The target was an anti-sigma factor antagonist from a Poribacteria bacterium: MLMDDLVINERRIDGITVVELEGDLDAFTVQEVRCRLNEMIEEGINRIVLNFSKLRYINSTSIGVLVGRLRRIRERGGDMVLAELNPRVNRIITLVGGRRLFRIFDTERRAIEELSNLTGKGEMSGKTEDD

The starting design was a 75-residue minibinder: SEELKREIKRLFRELVAAKIEFAATGGGDTREVLEALVEAVVEAKRRGDLRELVEVLRRAIKALRRLIERRRRRQ

Backbone model:
Amino acid sequence: MLMDDLVINERRIDGITVVELEGDLDAFTVQEVRCRLNEMIEEGINRIVLNFSKLRYINSTSIGVLVGRLRRIRERGGDMVLAELNPRVNRIITLVGGRRLFRIFDTERRAIEELSNLTGKGEMSGKTEDD
Amino acid sequence: SEELKREIKRLFRELVAAKIEFAATGGGDTREVLEALVEAVVEAKRRGDLRELVEVLRRAIKALRRLIERRRRRQ
Repeated sequence: MLMDDLVINERRIDGITVVELEGDLDAFTVQEVRCRLNEMIEEGINRIVLNFSKLRYINSTSIGVLVGRLRRIRERGGDMVLAELNPRVNRIITLVGGRRLFRIFDTERRAIEELSNLTGKGEMSGKTEDD
Repeated sequence: SEELKREIKRLFRELVAAKIEFAATGGGDTREVLEALVEAVVEAKRRGDLRELVEVLRRAIKALRRLIERRRRRQ
């Protein structure tokens, strides 16, 4: 187990940003993810796939941080979705009610397809409110 | 034990230095990050397990240093 290392890999595919997380997400490691997602939101990126294929563990504190980013993204007309959860991570997300909050897909490809179908667009910084 | 207490004092000094350095990087989410990491430290201190407090301090410091490094790479 990589106790305190998290690797963040980013890709862009057809206007969709894919953020792949490798390792464990907890109160310490999630702070890098918070900061990077906030930067993406400020840059106007509002269609994000979090690829969990290499994520071994997540706790409730980390889920709360991700929910905060989800809320900000949705306020701007976008969505942040989860993909490729292993059974352990899936059970934890389900237990804390995360399936009511996040759209979750079996594969990154399906997640990208669903986000590509969104007709809303990201809010440019500070100009137009999105309900 | 005295060894753990000396290490804790050293780690608190290191944490203060890391917090100051992180704040100097100027990110808009600085307060949220610092509040979250401080809360983890405060909770560990409240529980009174000195070994746990050492571990939590080390992890908080590492998290801050990785964030400082990431921000500096972006200039």

The site centred on a target helix running from Phe28 through Gln31, Glu32 and Cys35 to Glu39 and Glu43, with Asp5, Leu6 and Asp26 in nearby loops. The binder faced it with its second and third helices and the loop before them. All structures and effects here came from prediction, not experiment, and real binding may differ.

Round 1 tried A63L+R70H. Binder Ala63 lay against target Phe28, and Arg70 grazed target Glu32. The predicted effect was negative. Leu63 reached target Gln31 and Glu32, and His70 hydrogen-bonded to Glu39, but binder Leu37, Ala60 and Arg66 lost packing, perhaps displaced by the bulkier leucine.

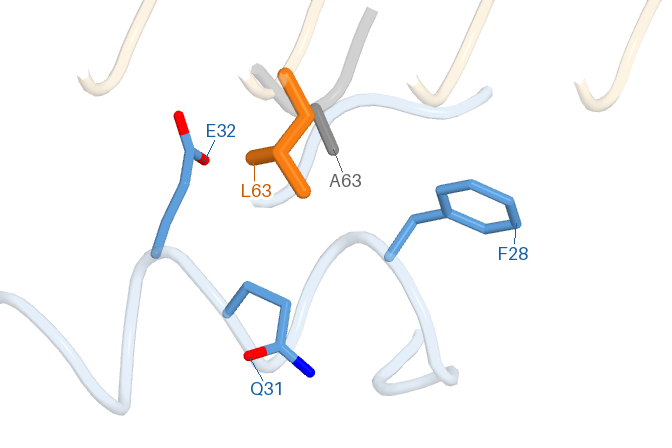
A63L beside target Phe28, Gln31 and Glu32, with the old side chain gray, the new one orange and the target blue. Throughout, dashed lines are the polar contacts of just the one model drawn; the description keeps to bonds found in a majority of the models.

Round 2, D29S+A40L, changed a loop aspartate touching target Cys35 and Asn38 and a second-helix alanine against target Phe28. It was predicted to be advantageous and became the working design. Ser29 kept both contacts, while Leu40 added target Ala27. Better cover for the aromatic ring and less negative charge near an acidic surface could both have helped.

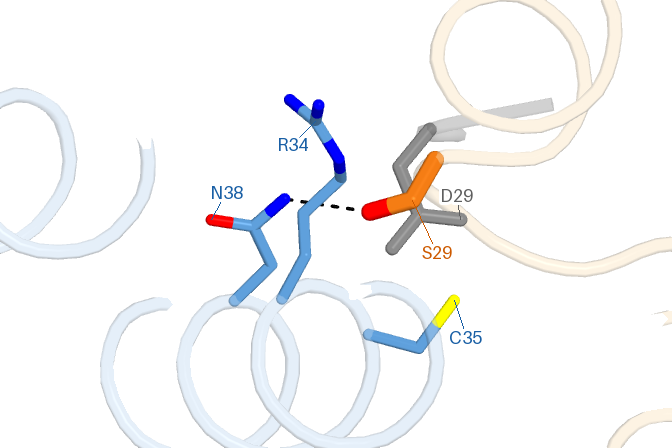
D29S with target Arg34, Cys35 and Asn38.

In round 3, S29D+V33I restored the aspartate and enlarged a valine resting on target Gln31. The predicted effect was strongly negative. Asp29 held Asn38 but not Cys35, and Ile33 gained target Arg34, modest shifts that hardly explained the drop.

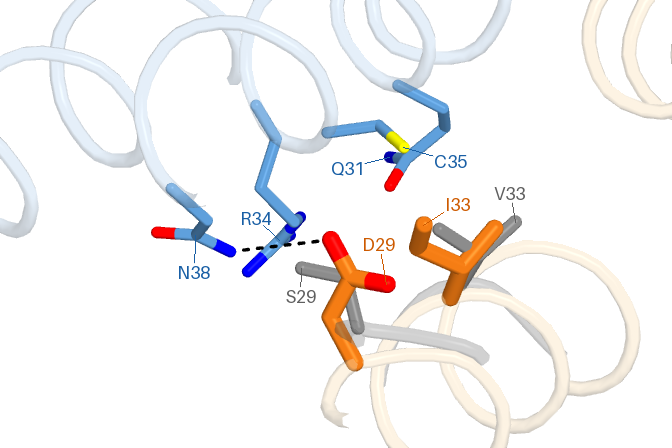
S29D+V33I with target Gln31, Arg34, Cys35 and Asn38.

Round 4 made L67V+R70Y in the third helix. Leu67 had contacted target Gln31, Glu32 and Cys35, while Arg70 now paired with target Glu39, close to the like-charged Arg36. The pair was predicted to be very damaging. The binder could not be placed reliably, leaving no contacts to interpret.

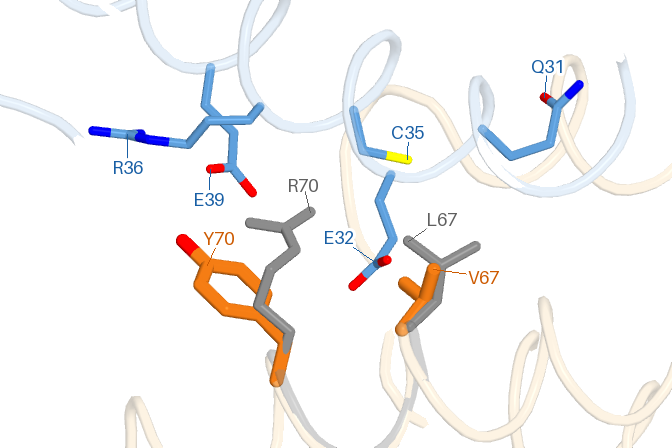
L67V+R70Y laid onto the earlier pose, with target Gln31, Glu32, Cys35, Arg36 and Glu39.

S29F+K62I, in round 5, replaced the serine bonded to target Asn38 and a lysine skimming target Met3, Asp4 and Asp5. The predicted effect was sharply negative, and the binding mode became uncertain. Both substitutions put hydrophobic groups beside polar residues, a possible cause.

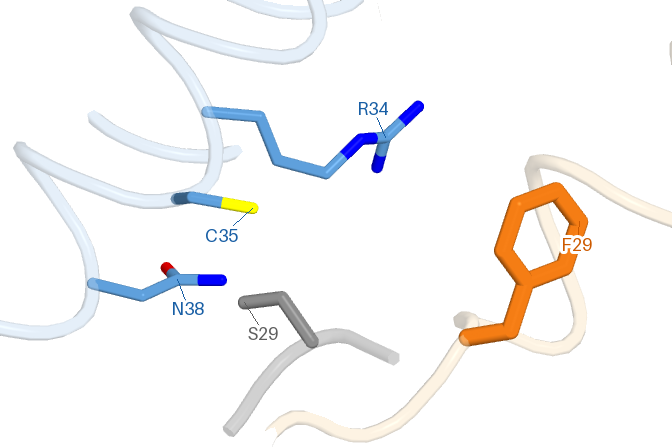
S29F laid onto the earlier pose, with target Arg34, Cys35 and Asn38.

Round 6 was A36N+R59G. Binder Ala36 brushed target Gln31 and Arg34, while Arg59 formed a salt bridge with target Asp26 and lay along Phe28. This was predicted to be highly damaging. Asn36 met Gln31, but Gly59 scarcely reached Phe28. Losing both of the arginine's roles probably mattered, and glycine also tends to weaken helices.

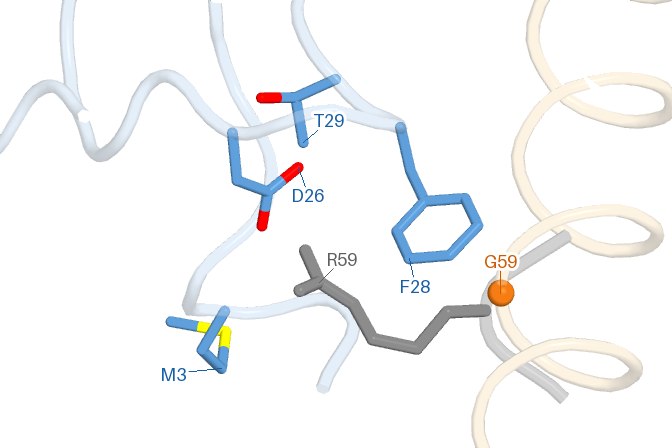
R59G with target Met3, Asp26, Phe28 and Thr29.

Round 7 tested L40I+R66K. Leu40 covered target Ala27 and Phe28, and Arg66 bound target Glu32 and the Leu6 backbone. The predicted effect was negative. Both replacements kept those contacts, so any explanation lay in finer geometry, such as lysine offering fewer hydrogen-bond donors.

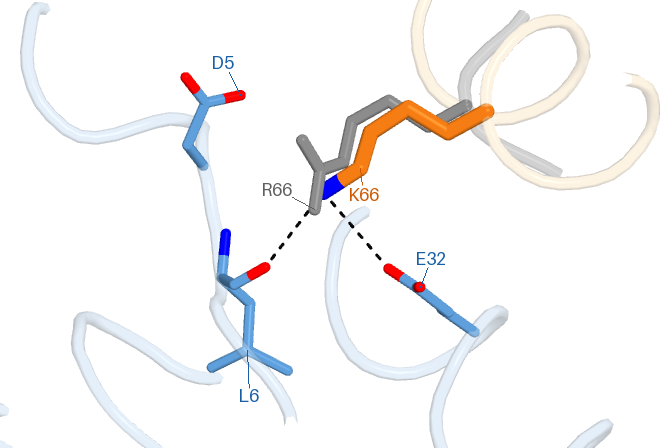
R66K with target Asp5, Leu6 and Glu32.

In round 8, L37M+R70P altered a leucine against target Phe28 and Gln31, plus the arginine paired with Glu39. It was predicted to be severely damaging, and no dependable complex emerged. Proline may have disrupted the third helix, though methionine's share was unknown.

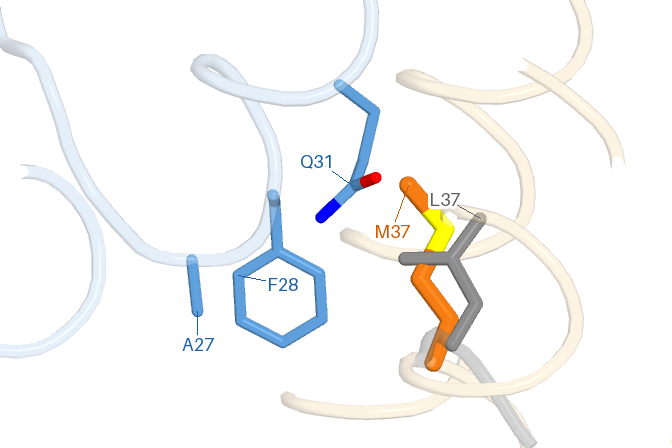
L37M laid onto the earlier pose, with target Ala27, Phe28 and Gln31.

Round 9, R66E+L67I, changed the two neighbours that contacted target Glu32. The predicted effect was strongly negative, with the binder's position unresolved. A glutamate at 66 would face that acid and could not donate the hydrogen bond to the Leu6 backbone, making it the likelier cause.

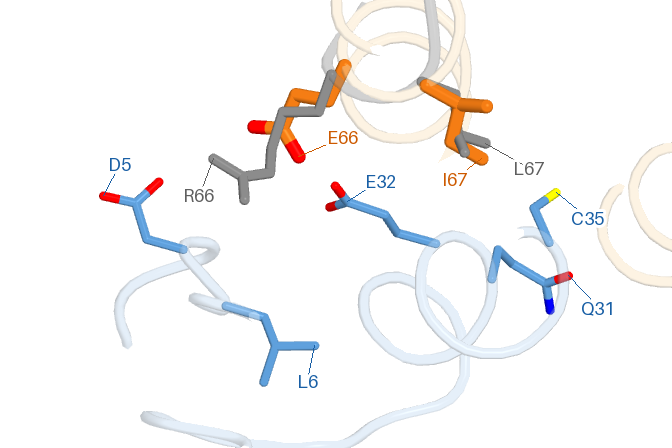
R66E+L67I with target Asp5, Leu6, Gln31, Glu32 and Cys35.

Round 10 introduced L40Y+R70L, where leucine had covered target Ala27 and Phe28 and arginine had bridged to Glu39. These were predicted to be damaging. Tyr40 kept the same partners, but Leu70 settled on target Glu32, and binder Arg66 lost its backbone hydrogen bond. The lost polar links may have been the cost.

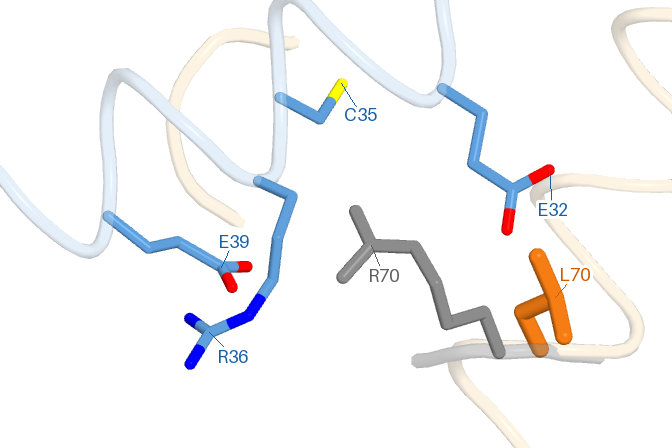
R70L with target Glu32, Cys35, Arg36 and Glu39.

Round 11 tried L67V+R70W, again replacing the leucine over target Gln31, Glu32 and Cys35 and the arginine near Arg36 and Glu39. The predicted effect was positive, and both substitutions entered the working design. Val67 retained Glu32 and Cys35, Trp70 spread across Cys35, Arg36 and Glu39, and binder Arg71 took over the Glu39 salt bridge. Binder Ser29 shifted from Cys35 to Arg34. Round 4 differed only in having tyrosine at 70, so tryptophan made that difference, plausibly because its broader ring fitted this surface better.

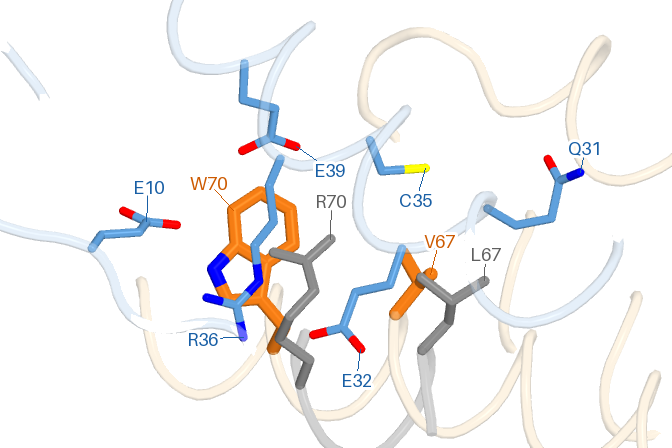
L67V+R70W with target Glu10, Gln31, Glu32, Cys35, Arg36 and Glu39.

In round 12, A36S+R71L changed the alanine near target Gln31 and the arginine newly paired with Glu39. The combination was predicted to be damaging. Ser36 hydrogen-bonded to Gln31 and Leu71 touched target Cys35, apparently too little to repay the salt bridge.

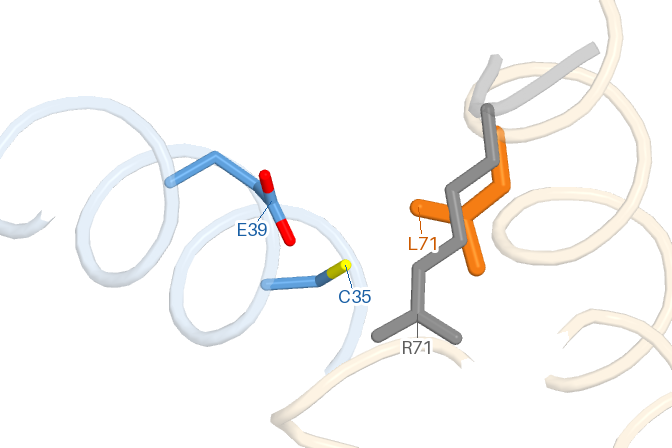
R71L with target Cys35 and Glu39.

Round 13 was V56D+K62I. Val56 rested on target Phe28, and Lys62 now paired with target Asp4 and Asp5. The predicted effect was heavily negative, leaving no trustworthy placement. Burying a carboxylate against an aromatic ring is usually costly, but K62I, shared with round 5, could also have been responsible.

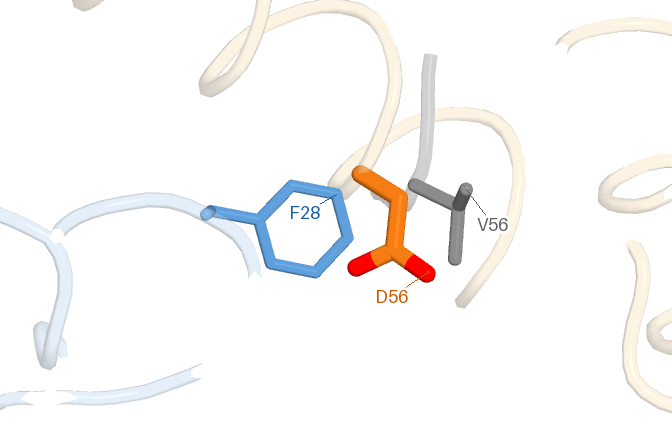
V56D laid onto the earlier pose, with target Phe28.

R59V+A60L followed in round 14. Arg59 engaged target Asp26, Phe28 and the Met3 backbone, while Ala60 just reached Phe28. The pair was predicted to be very damaging, and the docking was again uncertain. Valine, like glycine earlier, could not supply the salt bridge, and leucine may have crowded the ring.

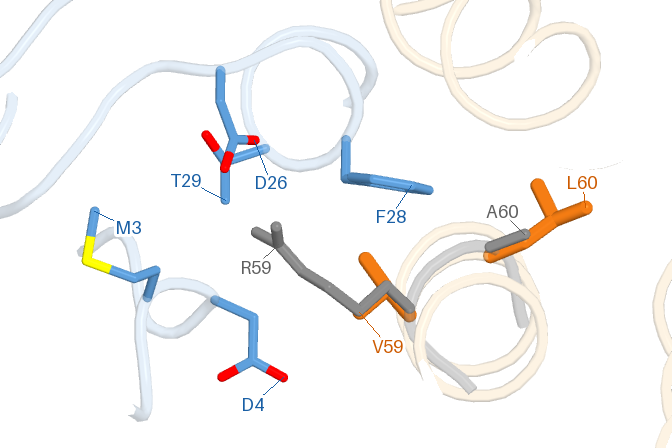
R59V+A60L laid onto the earlier pose, with target Met3, Asp4, Asp26, Phe28 and Thr29.

Round 15, S29D+W70R, reverted the serine against target Arg34 and the tryptophan across Cys35, Arg36 and Glu39. The predicted effect was strongly negative. Asp29 contacted Cys35 and Asn38, while Arg70 turned to target Glu32. Giving up the tryptophan's broad footprint seemed the likelier cause.

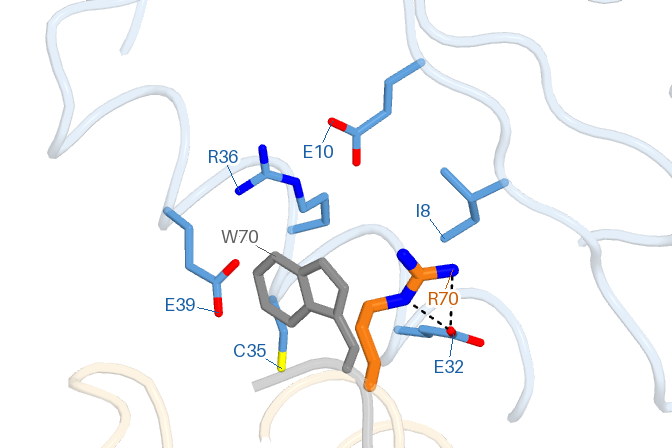
W70R with target Ile8, Glu10, Glu32, Cys35, Arg36 and Glu39.

Round 16 made F22L+G28D. First-helix Phe22 and loop Gly28 both grazed target Cys35, the glycine also nearing Asn38. This was predicted to be highly damaging. Leu22 made no lasting contact, and Asp28 sat close to target Glu42, suggesting charge repulsion.

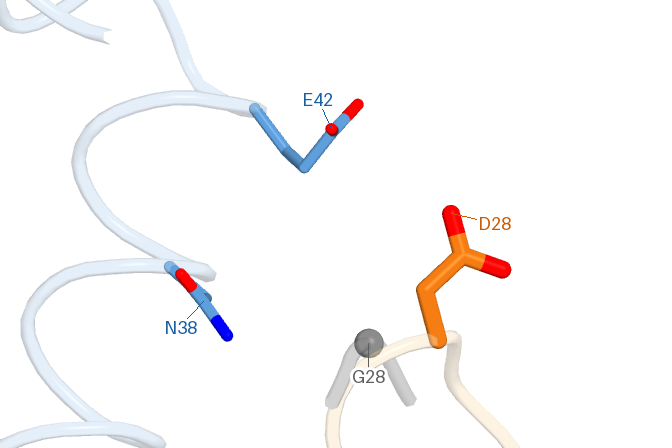
G28D with target Asn38 and Glu42.

In round 17, I20R+G28S changed that same glycine and a first-helix isoleucine with no stable target contact. The predicted effect was positive, and the working design took both. Ser28 hydrogen-bonded to target Glu42, although binder Lys62 let go of Asp4. A neutral donor plausibly suited Glu42 where an acid had not. Arg20 stayed off the interface, but an indirect contribution remained possible.

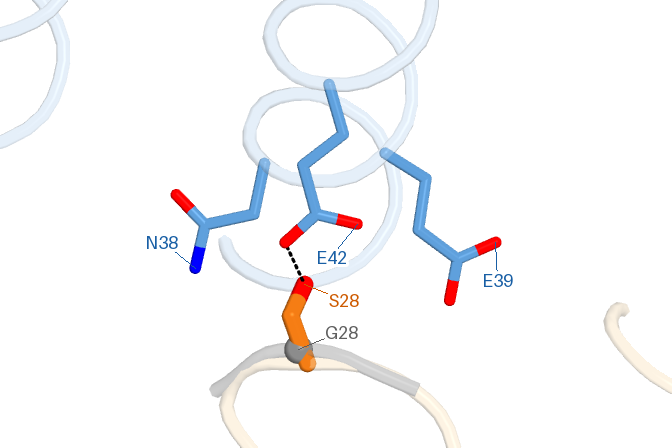
G28S with target Asn38, Glu39 and Glu42.

Round 18 combined S29D+L40Y, replacing the serine at target Arg34 and Asn38 and the leucine over Ala27 and Phe28. It was predicted to be tolerated, with no clear gain, so the working design stood. Asp29 kept the Asn38 hydrogen bond and traded Arg34 for Cys35, and Tyr40 kept both partners. This hinted that the accompanying substitutions drove the losses in rounds 3, 10 and 15, although the backgrounds differed.

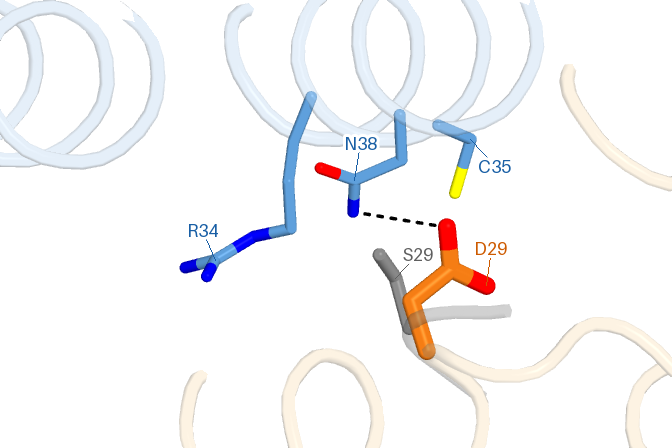
S29D with target Arg34, Cys35 and Asn38.

The best design came from round 17 and carried I20R+G28S+D29S+A40L+L67V+R70W. It was predicted to be far better than the start, with a confidently modelled interface: SEELKREIKRLFRELVAAKREFAATGGSSTREVLEALVELVVEAKRRGDLRELVEVLRRAIKALRRVIEWRRRRQ

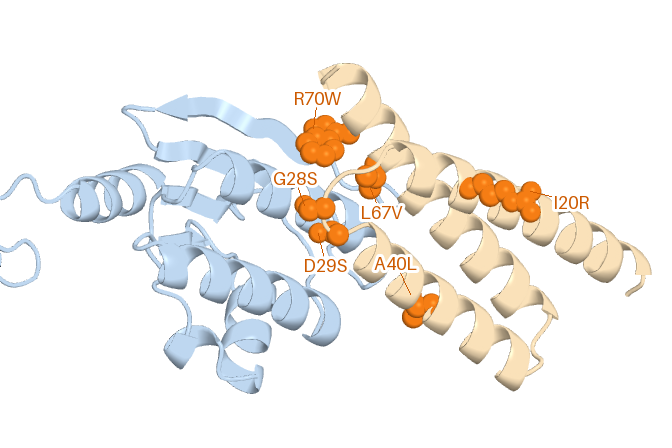
The final complex, with the target pale blue, the binder pale orange and the substituted side chains as orange spheres.

Overall, the predictions favored two areas of packing edged by polar contacts. Around target Phe28 and Gln31, they favored hydrophobic side chains at binder positions 33, 37, 40 and 56, with either leucine or tyrosine at 40. Over target Cys35, Arg36 and Glu39, they favored tryptophan at 70, accompanied by valine at 67. The target's acids were best met by binder Arg59 at Asp26, Lys62 at Asp5, Arg66 at Glu32 and the Leu6 backbone, and Arg71 and Arg74 at Glu39. In the binder's loop, serine at 28 suited target Glu42, and serine or aspartate at 29 suited Asn38.

Because substitutions came in pairs, the things to avoid were inferences: acids at binder positions 28, 56 or 66, loss of the basic side chains at 59, 62, 66 or 71, extra bulk at 29, 60 or 63, and glycine or proline within the third helix.